# Binder changes against 4a-hydroxytetrahydrobiopterin dehydratase

The target was 4a-hydroxytetrahydrobiopterin dehydratase.

Target sequence: MAELSKKECIPCKGGIPPMDREKANQMLNLVNNDWNLVESHHIERVWTFTNFENALEFVNEAGIICEEQNHHADFELGWGRVKAMIWTHKINGLTESDFILAAKFDEI

Starting minibinder: DEEERVYRLRRILRRIIRAIIELREVGGRDPEAAEKVRKDLRFLIRRFIRLAEELSPESLRLVFNV

The predicted pose of the binder on its target:
């Protein structure tokens, strides 16, 4: 199977069910171990840094990826800490594109 | 654009230098603190290399004030 980070995010048209928990857990195995599944709704991961500037630099890089993929995460940014939360808003749950985006963030 | 990349690389380079100075100050005295700084330094170096690969040689020289 091709590495997830090399795939492209696909627009979701809506009207499809979100990924179930079993499939989401299978996809989670294809990204960094620090990603966690939350209530079969979103995935999240925390990165830490020694200061605010480096955390902000990470968010800016992640944001560029989001714009390139037209698929976006929510972020919490604080001193030395970034949390990213990813789900597909249109279906209020998870799609393959969410894990593709996570894999791309893993390479920052 | 190329000018924005030069500006960003100069900022990243200053952070790299600051991280190296921090490692000297922490030294072996606090290995856990040193490892956190090294992790940040590795992130900054990867970032620098990626952005530098997109610059012309002329622009890259401007990052180092050559």
């Amino acid at each position: 199977m091709a590495e997830l980070s090399k795939k492209e995010c696909i627009p979701c048209k809506g009207g499809i069910p979100p990924m179930d928990r079993e499939k989401a857990n299978q996809m989670l195995n294809l990204v960094n171990n620090d990603w966690n599944l939350v209530e079969s709704h979103h995935i999240e991961r925390v990165w830490t840094f020694t200061n605010f500037e480096n955390a902000l630099e990470f968010v800016n890089e992640a944001g560029i990826i989001c714009e390139e993929q037209n698929h976006h995460a929510d972020f919490e940014l604080g001193w030395g800490r970034v949390k990213a939360m990813i789900w597909t808003h249109k279906i209020n749950g998870l799609t393959e594109s969410d894990f593709i985006l996570a894999a791309k963030f893993d390479e920052i | 654009d190329e000018e924005e990349r030069v500006y960003r690389l100069r900022r990243i380079l200053r952070r790299i230098i600051r991280a190296i100075i921090e490692l000297r100050e922490v030294g072996g005295r606090d290995p856990e603190a040193a490892e956190k700084v090294r992790k940040d330094l590795r992130f900054l170096i990867r970032r620098f290399i990626r952005l530098a690969e997109e610059l012309s040689p002329e622009s890259l020289r401007l990052v180092f004030n050559v």

All structures and binding outcomes described here are computational predictions, and none was measured.

## Step 1: R15V/A33L

Binder R15 in helix 1 became valine, and A33 in helix 2 became leucine. Neither old residue had assignable contacts, because the starting design, the first parent, had no reliable pose on the target. The pair was predicted to impair binding and was dropped. The variant's position was also uncertain, so the two added hydrophobic side chains had not been enough to settle it.

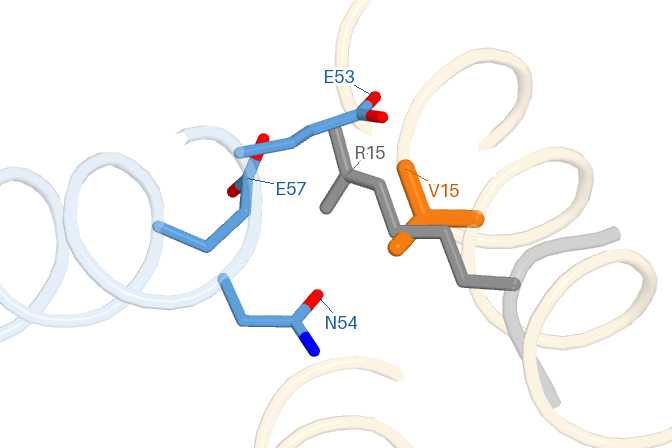
Binder change R15V is shown with target E53, N54 and E57, with the old side chain gray, the new one orange and target residues blue. The close-ups each come from a single predicted structure, whose polar contacts are dashed; the text goes by what most predictions agree on, which may be fewer bonds.

## Step 2: R10K/F43H

Lysine replaced binder R10 in helix 1, and histidine replaced F43 in helix 2, both without known partners in the parent. Predicted affinity was lower. One change kept a positive charge and the other made a ring more polar, but without a dependable pose neither could be blamed.

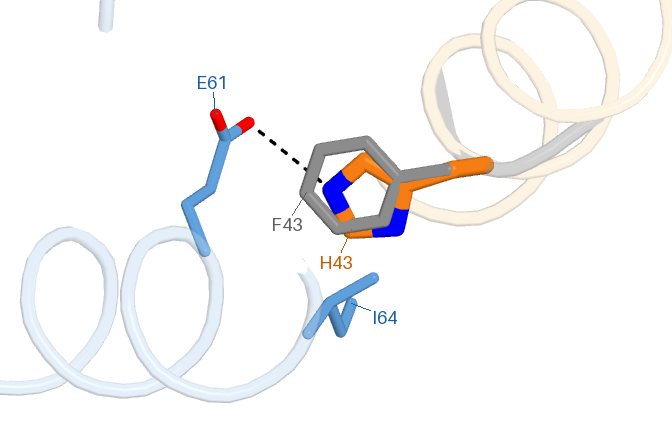
An overlay shows binder change F43H with target E61 and I64.

## Step 3: D40Y/R50L

Two charged residues of binder helix 2, D40 and R50, became tyrosine and leucine; their original contacts were unknown. By the model, this variant was less likely to bind. Trading charges for greasier side chains produced no well-defined interface, and the parent was kept.

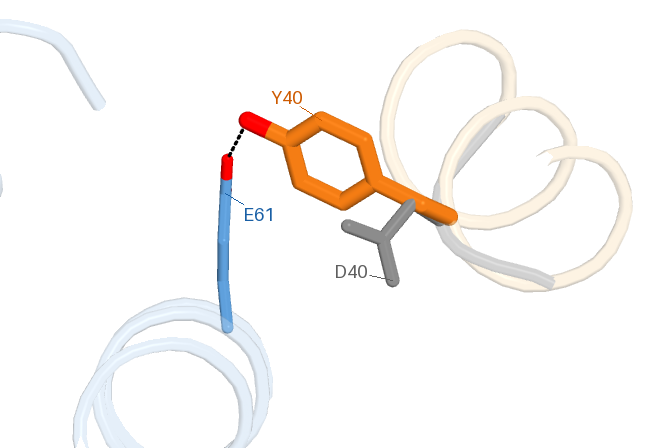
An overlay shows binder change D40Y with target E61.

## Step 4: R18K/F43H/E54K

This step put lysine at binder positions 18 and 54 and histidine at 43, where the parent's contacts were undefined. The combination was inferior by the score. Extra positive charge might suit acidic parts of a target, but here the binder still found no definite placement.

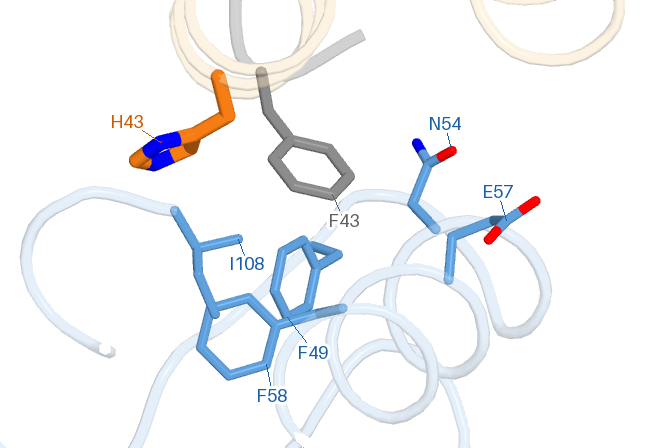
Binder change F43H is shown with target F49, N54, E57, F58 and I108.

## Step 5: R8E/D40L

The charge of binder R8 in helix 1 was reversed and that of D40 in helix 2 removed. Neither had an established partner. The changes were predicted to be harmful, and the pose remained too uncertain to supply a reason.

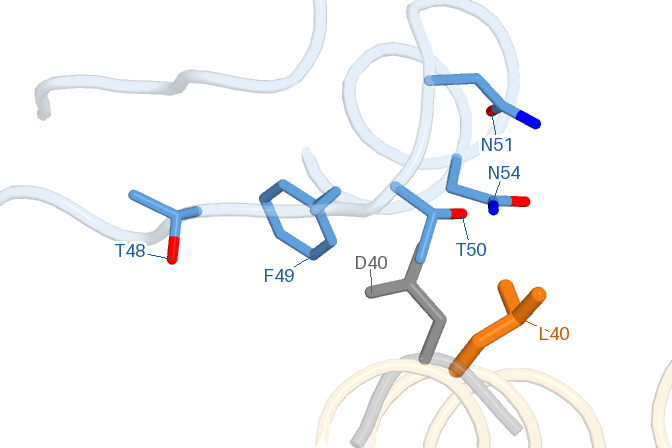
Binder change D40L is shown with target T48, F49, T50, N51 and N54.

## Step 6: R8P/F43Y

Proline replaced binder R8 and tyrosine replaced F43, again with no trustworthy contacts to start from. The model made binding less likely. Proline cannot donate a backbone hydrogen bond and may have disturbed helix 1, although the unresolved complex could not confirm this.

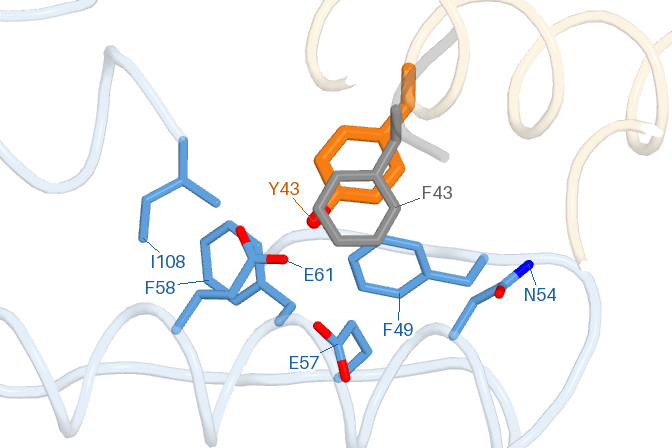
Binder change F43Y is shown with target F49, N54, E57, F58, E61 and I108.

## Step 7: K39M/L44Y

In binder helix 2, K39 became methionine and L44 became tyrosine; what either had touched was unknown. Predicted affinity fell. The variant had lost a charge and gained a bulky ring, but it offered no reliable contacts to explain the decline.

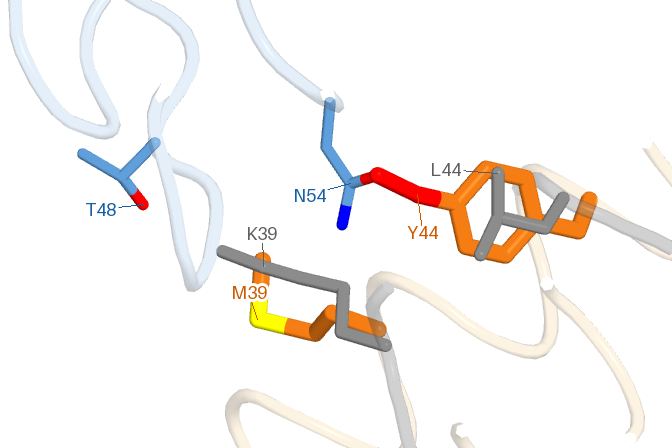
Binder changes L44Y and K39M are shown with target T48 and N54.

## Step 8: R18Y/R50E

Two binder arginines with unassigned contacts, R18 in helix 1 and R50 in helix 2, became tyrosine and glutamate. The result was inferior by the score and still lacked a definite pose. The marked loss of positive charge was a possible cause. The starting design remained the parent.

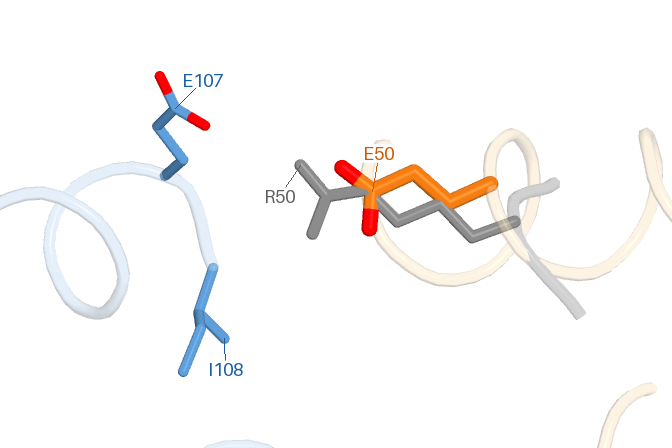
Binder change R50E is shown with target E107 and I108.

## Step 9: R15V/A19N

Binder R15 became valine and A19, one turn along helix 1, became asparagine. Neither had defined contacts in the parent. The pair was predicted to improve binding and was carried forward.

The binder now adopted a credible pose. Its V15 packed against target E53 and E57, while its N19 formed a hydrogen bond to target N54. Valine can rest on the methylene groups of glutamates, and two asparagine amides can pair as donor and acceptor. Since R15V had not sufficed alongside A33L, the new asparagine probably mattered, perhaps in cooperation with the valine.

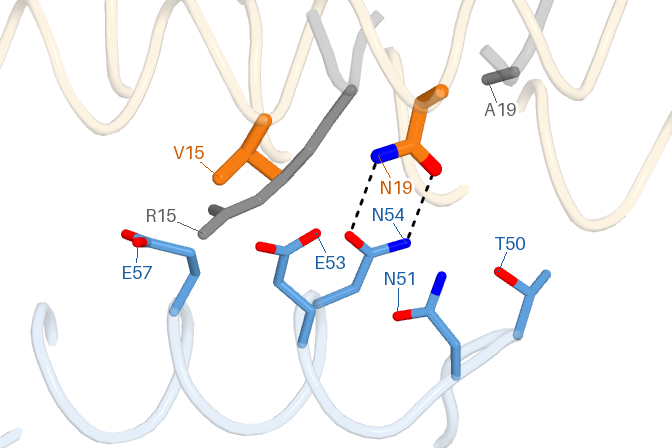
Binder changes R15V and A19N are shown with target T50, N51, E53, N54 and E57.

## Step 10: N19A/R47S

Binder N19, hydrogen-bonded to target N54, reverted to alanine. Binder R47 in helix 2, which lay against target E61 and formed a salt bridge with it, became serine. Predicted affinity was far lower, and the parent was retained. The pose became unreliable. Two polar links had been removed together, so this step alone could not apportion the loss.

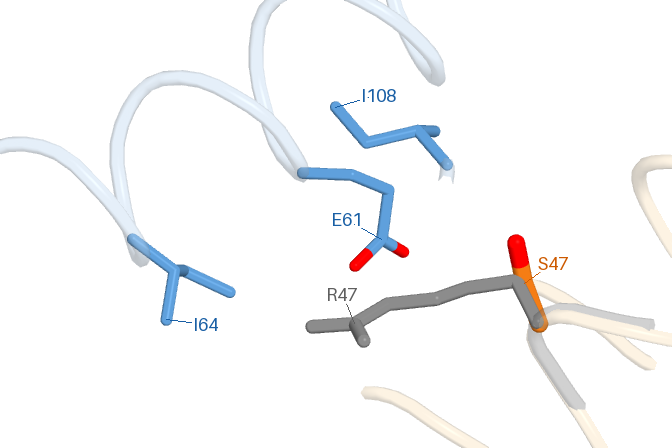
An overlay shows binder change R47S with target E61, I64 and I108.

## Step 11: R11M/V37A

Methionine replaced binder R11, the salt-bridge partner of target E57, and alanine replaced binder V37, which grazed target T50. This was predicted to be harmful. The variant could no longer be placed with confidence. Methionine has length but no charge, making the lost ion pair a likelier cause than the marginal valine contact.

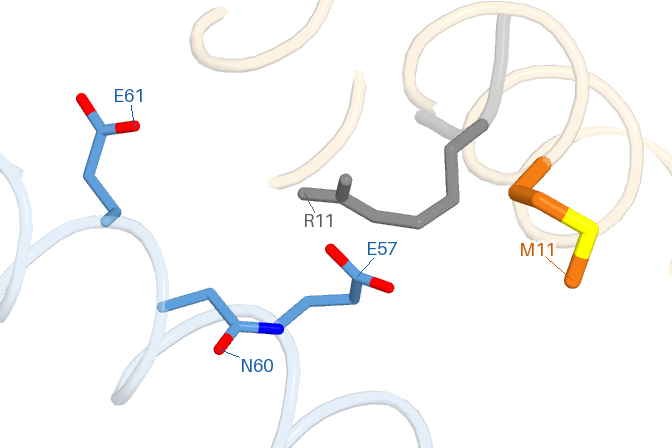
Binder change R11M is shown with target E57, N60 and E61.

## Step 12: I12A/R50E

Binder I12, in light contact with target E57 and E61, was shortened to alanine. Binder R50, which hydrogen-bonded to the backbone of target E107, became glutamate. The variant was much less likely to bind, by the model, and had no dependable pose. Glutamate could not replace arginine as a hydrogen-bond donor and may have been repelled by the acidic surface. The smaller side chain at binder position 12 could also have weakened packing.

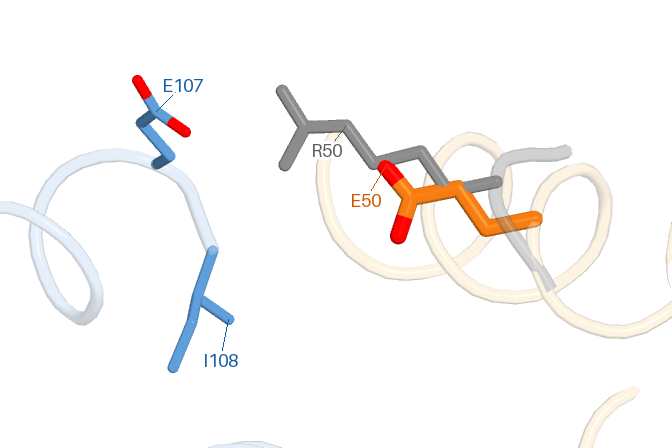
Binder change R50E is shown with target E107 and I108.

## Step 13: R11T/N19H

Threonine took the place of binder R11, which paired with target E57, and histidine that of binder N19, which bonded to target N54. These changes were predicted to impair binding severely. No clear binding mode survived. Threonine is short and neutral, while histidine holds its donor and acceptor differently from an amide, so both links may have failed.

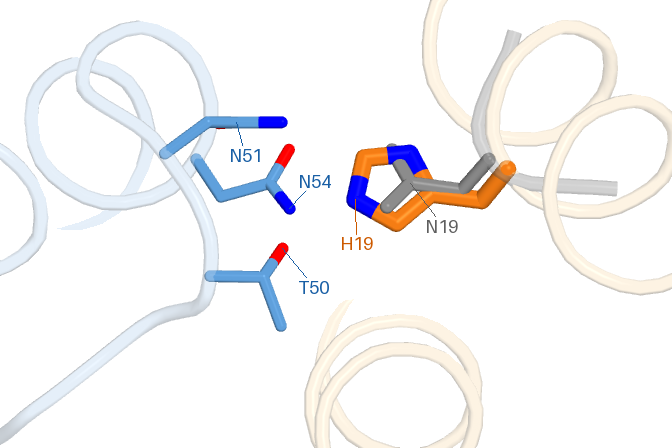
An overlay shows binder change N19H with target T50, N51 and N54.

## Step 14: R47S/E54K

Binder R47, packed and ion-paired with target E61, became serine. Binder E54, further along helix 2 and without a steady target contact, became lysine. The variant was superior by the score and became the parent.

Binder S47 still packed against target E61 and now hydrogen-bonded to it, and binder K54 formed a salt bridge with target E68. The charge reversal plausibly supplied a new anchor while serine preserved a polar link. The result also pointed to N19A as the main problem in step 10, unless K54 was compensating for the serine. E54K had appeared in step 4 too, but with other changes and in a parent with no settled pose.

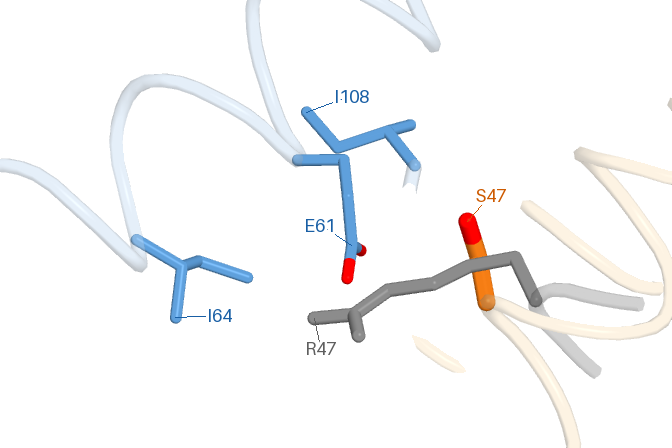
Binder change R47S is shown with target E61, I64 and I108.

## Step 15: R8Q/N19D

Binder R8, which packed against target I64, became glutamine, and binder N19, the partner of target N54, became aspartate. Predicted affinity dropped sharply, and the variant was discarded. Its pose was indeterminate. Aspartate resembles asparagine in shape but lacks the amide donor and brings negative charge to an acidic patch. Losing the arginine's reach and charge may have added to the damage.

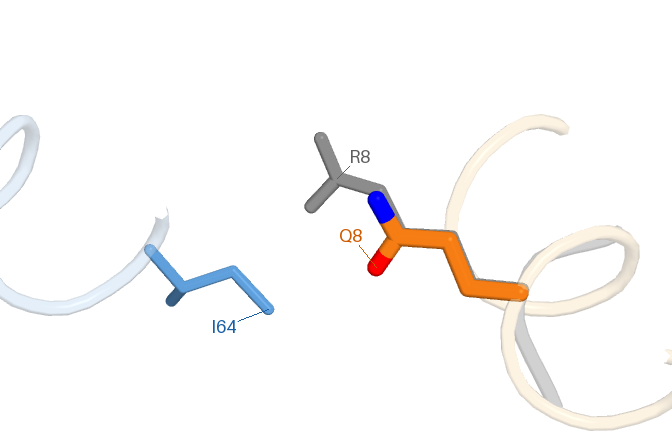
An overlay shows binder change R8Q with target I64.

## Step 16: R11K/A33L/F43H

Binder R11, which packed and formed a salt bridge with target E57, became lysine. Binder A33, with no steady contact, became leucine. Binder F43, resting against target F49, E57, F58 and I108, became histidine. Together they were predicted to be helpful, and all three were kept.

Binder K11 preserved the salt bridge, as the neutral replacements could not, and binder L33 just reached target T50. Binder H43 kept the packing against target F49, F58 and I108 and added a hydrogen bond to the I108 backbone. Elsewhere, binder R8 gained a salt bridge to target E57 and packing on N60, and binder R46 came to rest on target I108.

Histidine seemed to suit a hydrophobic site with an available backbone group, though no change was isolated. F43H and A33L had both featured in inferior variants of the starting design, so any benefit may have required an established pose.

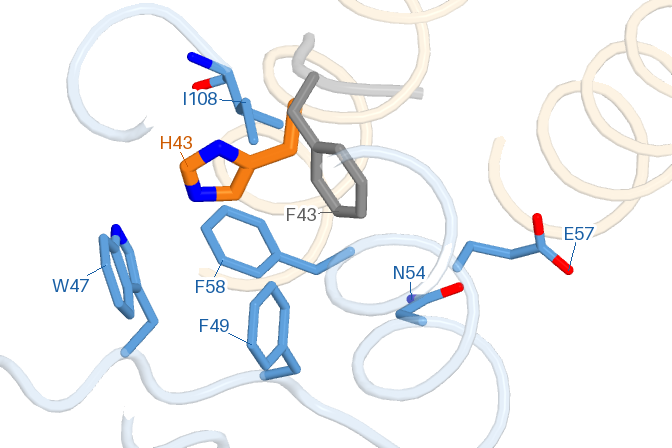
Binder change F43H is shown with target W47, F49, N54, E57, F58 and I108.

## Step 17: R18N/V37N/R46K

Asparagine replaced both binder R18, which formed a salt bridge with target E53, and binder V37, which brushed target T50. Lysine replaced binder R46, which packed on target I108. The model rated binding far less likely and gave no reliable pose. Losing the ion pair was a plausible cause, but asparagine also favors helices poorly, and lysine lacks arginine's flat packing surface. The parent stayed.

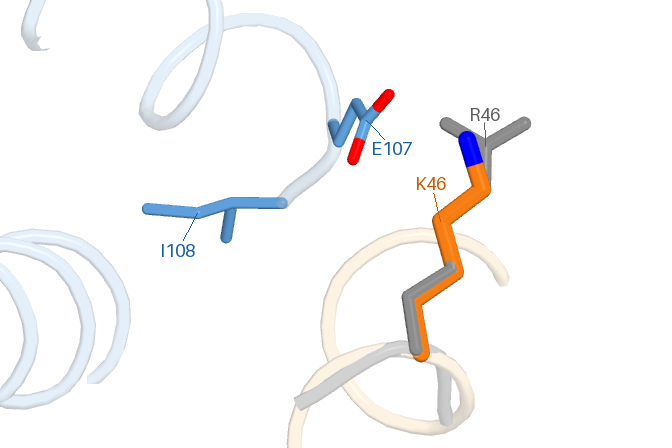
Binder change R46K is shown with target E107 and I108.

## Step 18: R8K/I12A/L51V

Binder R8 became lysine; it had engaged target E57 through a salt bridge and a backbone hydrogen bond, and packed on target N60 and I64. Binder I12, which grazed target E57, became alanine, and binder L51, packed against target E61 and I64, became valine. The set was predicted to be very harmful and was dropped.

Binder K8 held no steady contact, A12 still grazed target E57, and binder V51 barely reached the leucine's partners. Binder D40 gained packing on target T50, but binder H43 lost target F58. The charge at position 8 was unchanged, so the decline probably reflected the loss of arginine's shape and multiple donors, together with thinner packing around target I64.

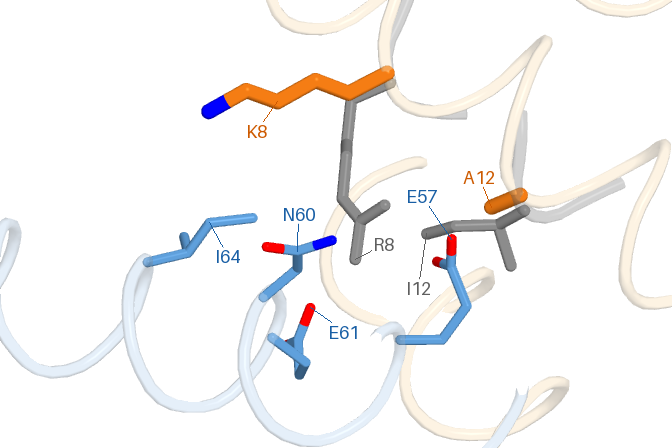
Binder changes R8K and I12A are shown with target E57, N60, E61 and I64.

## Step 19: I20E/E58A

Binder I20 in helix 1 became glutamate, and binder E58 in helix 3 became alanine. Neither had a steady contact with the target. Predicted affinity was higher, and both changes were retained. The new residues made no steady contacts either, so the interface did not explain the gain; an effect on the binder's own fold was one possibility.

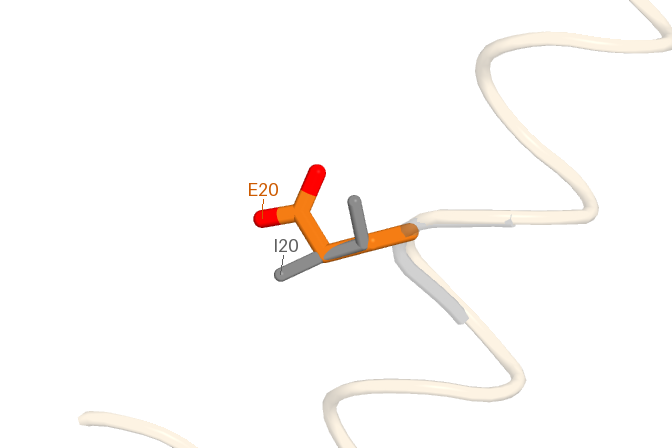
Binder change I20E is shown, with no target residue close enough to be drawn.

## The resulting design

The best design came from step 19 and carried R11K/R15V/A19N/I20E/A33L/F43H/R47S/E54K/E58A. It was far superior to the start by the score, and its interface was predicted with confidence.

Final sequence: DEEERVYRLRKILRVIIRNEIELREVGGRDPELAEKVRKDLRHLIRSFIRLAEKLSPASLRLVFNV

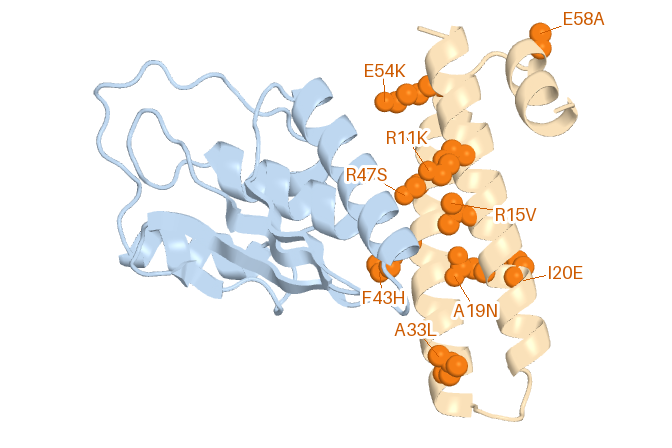
The whole final complex is shown with the target pale blue, the binder pale orange and side chains that differ from the start as orange spheres.

## What the target wants from a binder

The predictions favored two helices presenting positive side chains to a row of target glutamates. In binder helix 1, R8 and K11 paired with target E57, and R18 with target E53. In helix 2, R50 paired with target E61 and E68, and K54 with target E68. Arginine and lysine both served at binder position 11, whereas position 8 appeared to need arginine.

Hydrogen bonds probably helped fix the alignment. Asparagine was favored at binder position 19, opposite target N54, and every variant replacing it was predicted to be much weaker. Binder D40 bonded to target T50 and N54, and binder K39 to the backbone of target T48.

For packing, the model favored a ring at binder position 43 against target F49, F58 and I108, with histidine adding a backbone hydrogen bond. Binder R46 also covered target I108, and binder L51 rested on target I64. Binder V15, L44 and S47 lay against the target's glutamates, so not every position facing an acid needed a charge.

The predictions argued against removing the positive charge at binder positions 8, 11 and 18, placing acids at 19 or 50, and shortening the hydrophobic side chains at 12 and 51. Because the changes always came in groups, these preferences remained inferences about individual positions.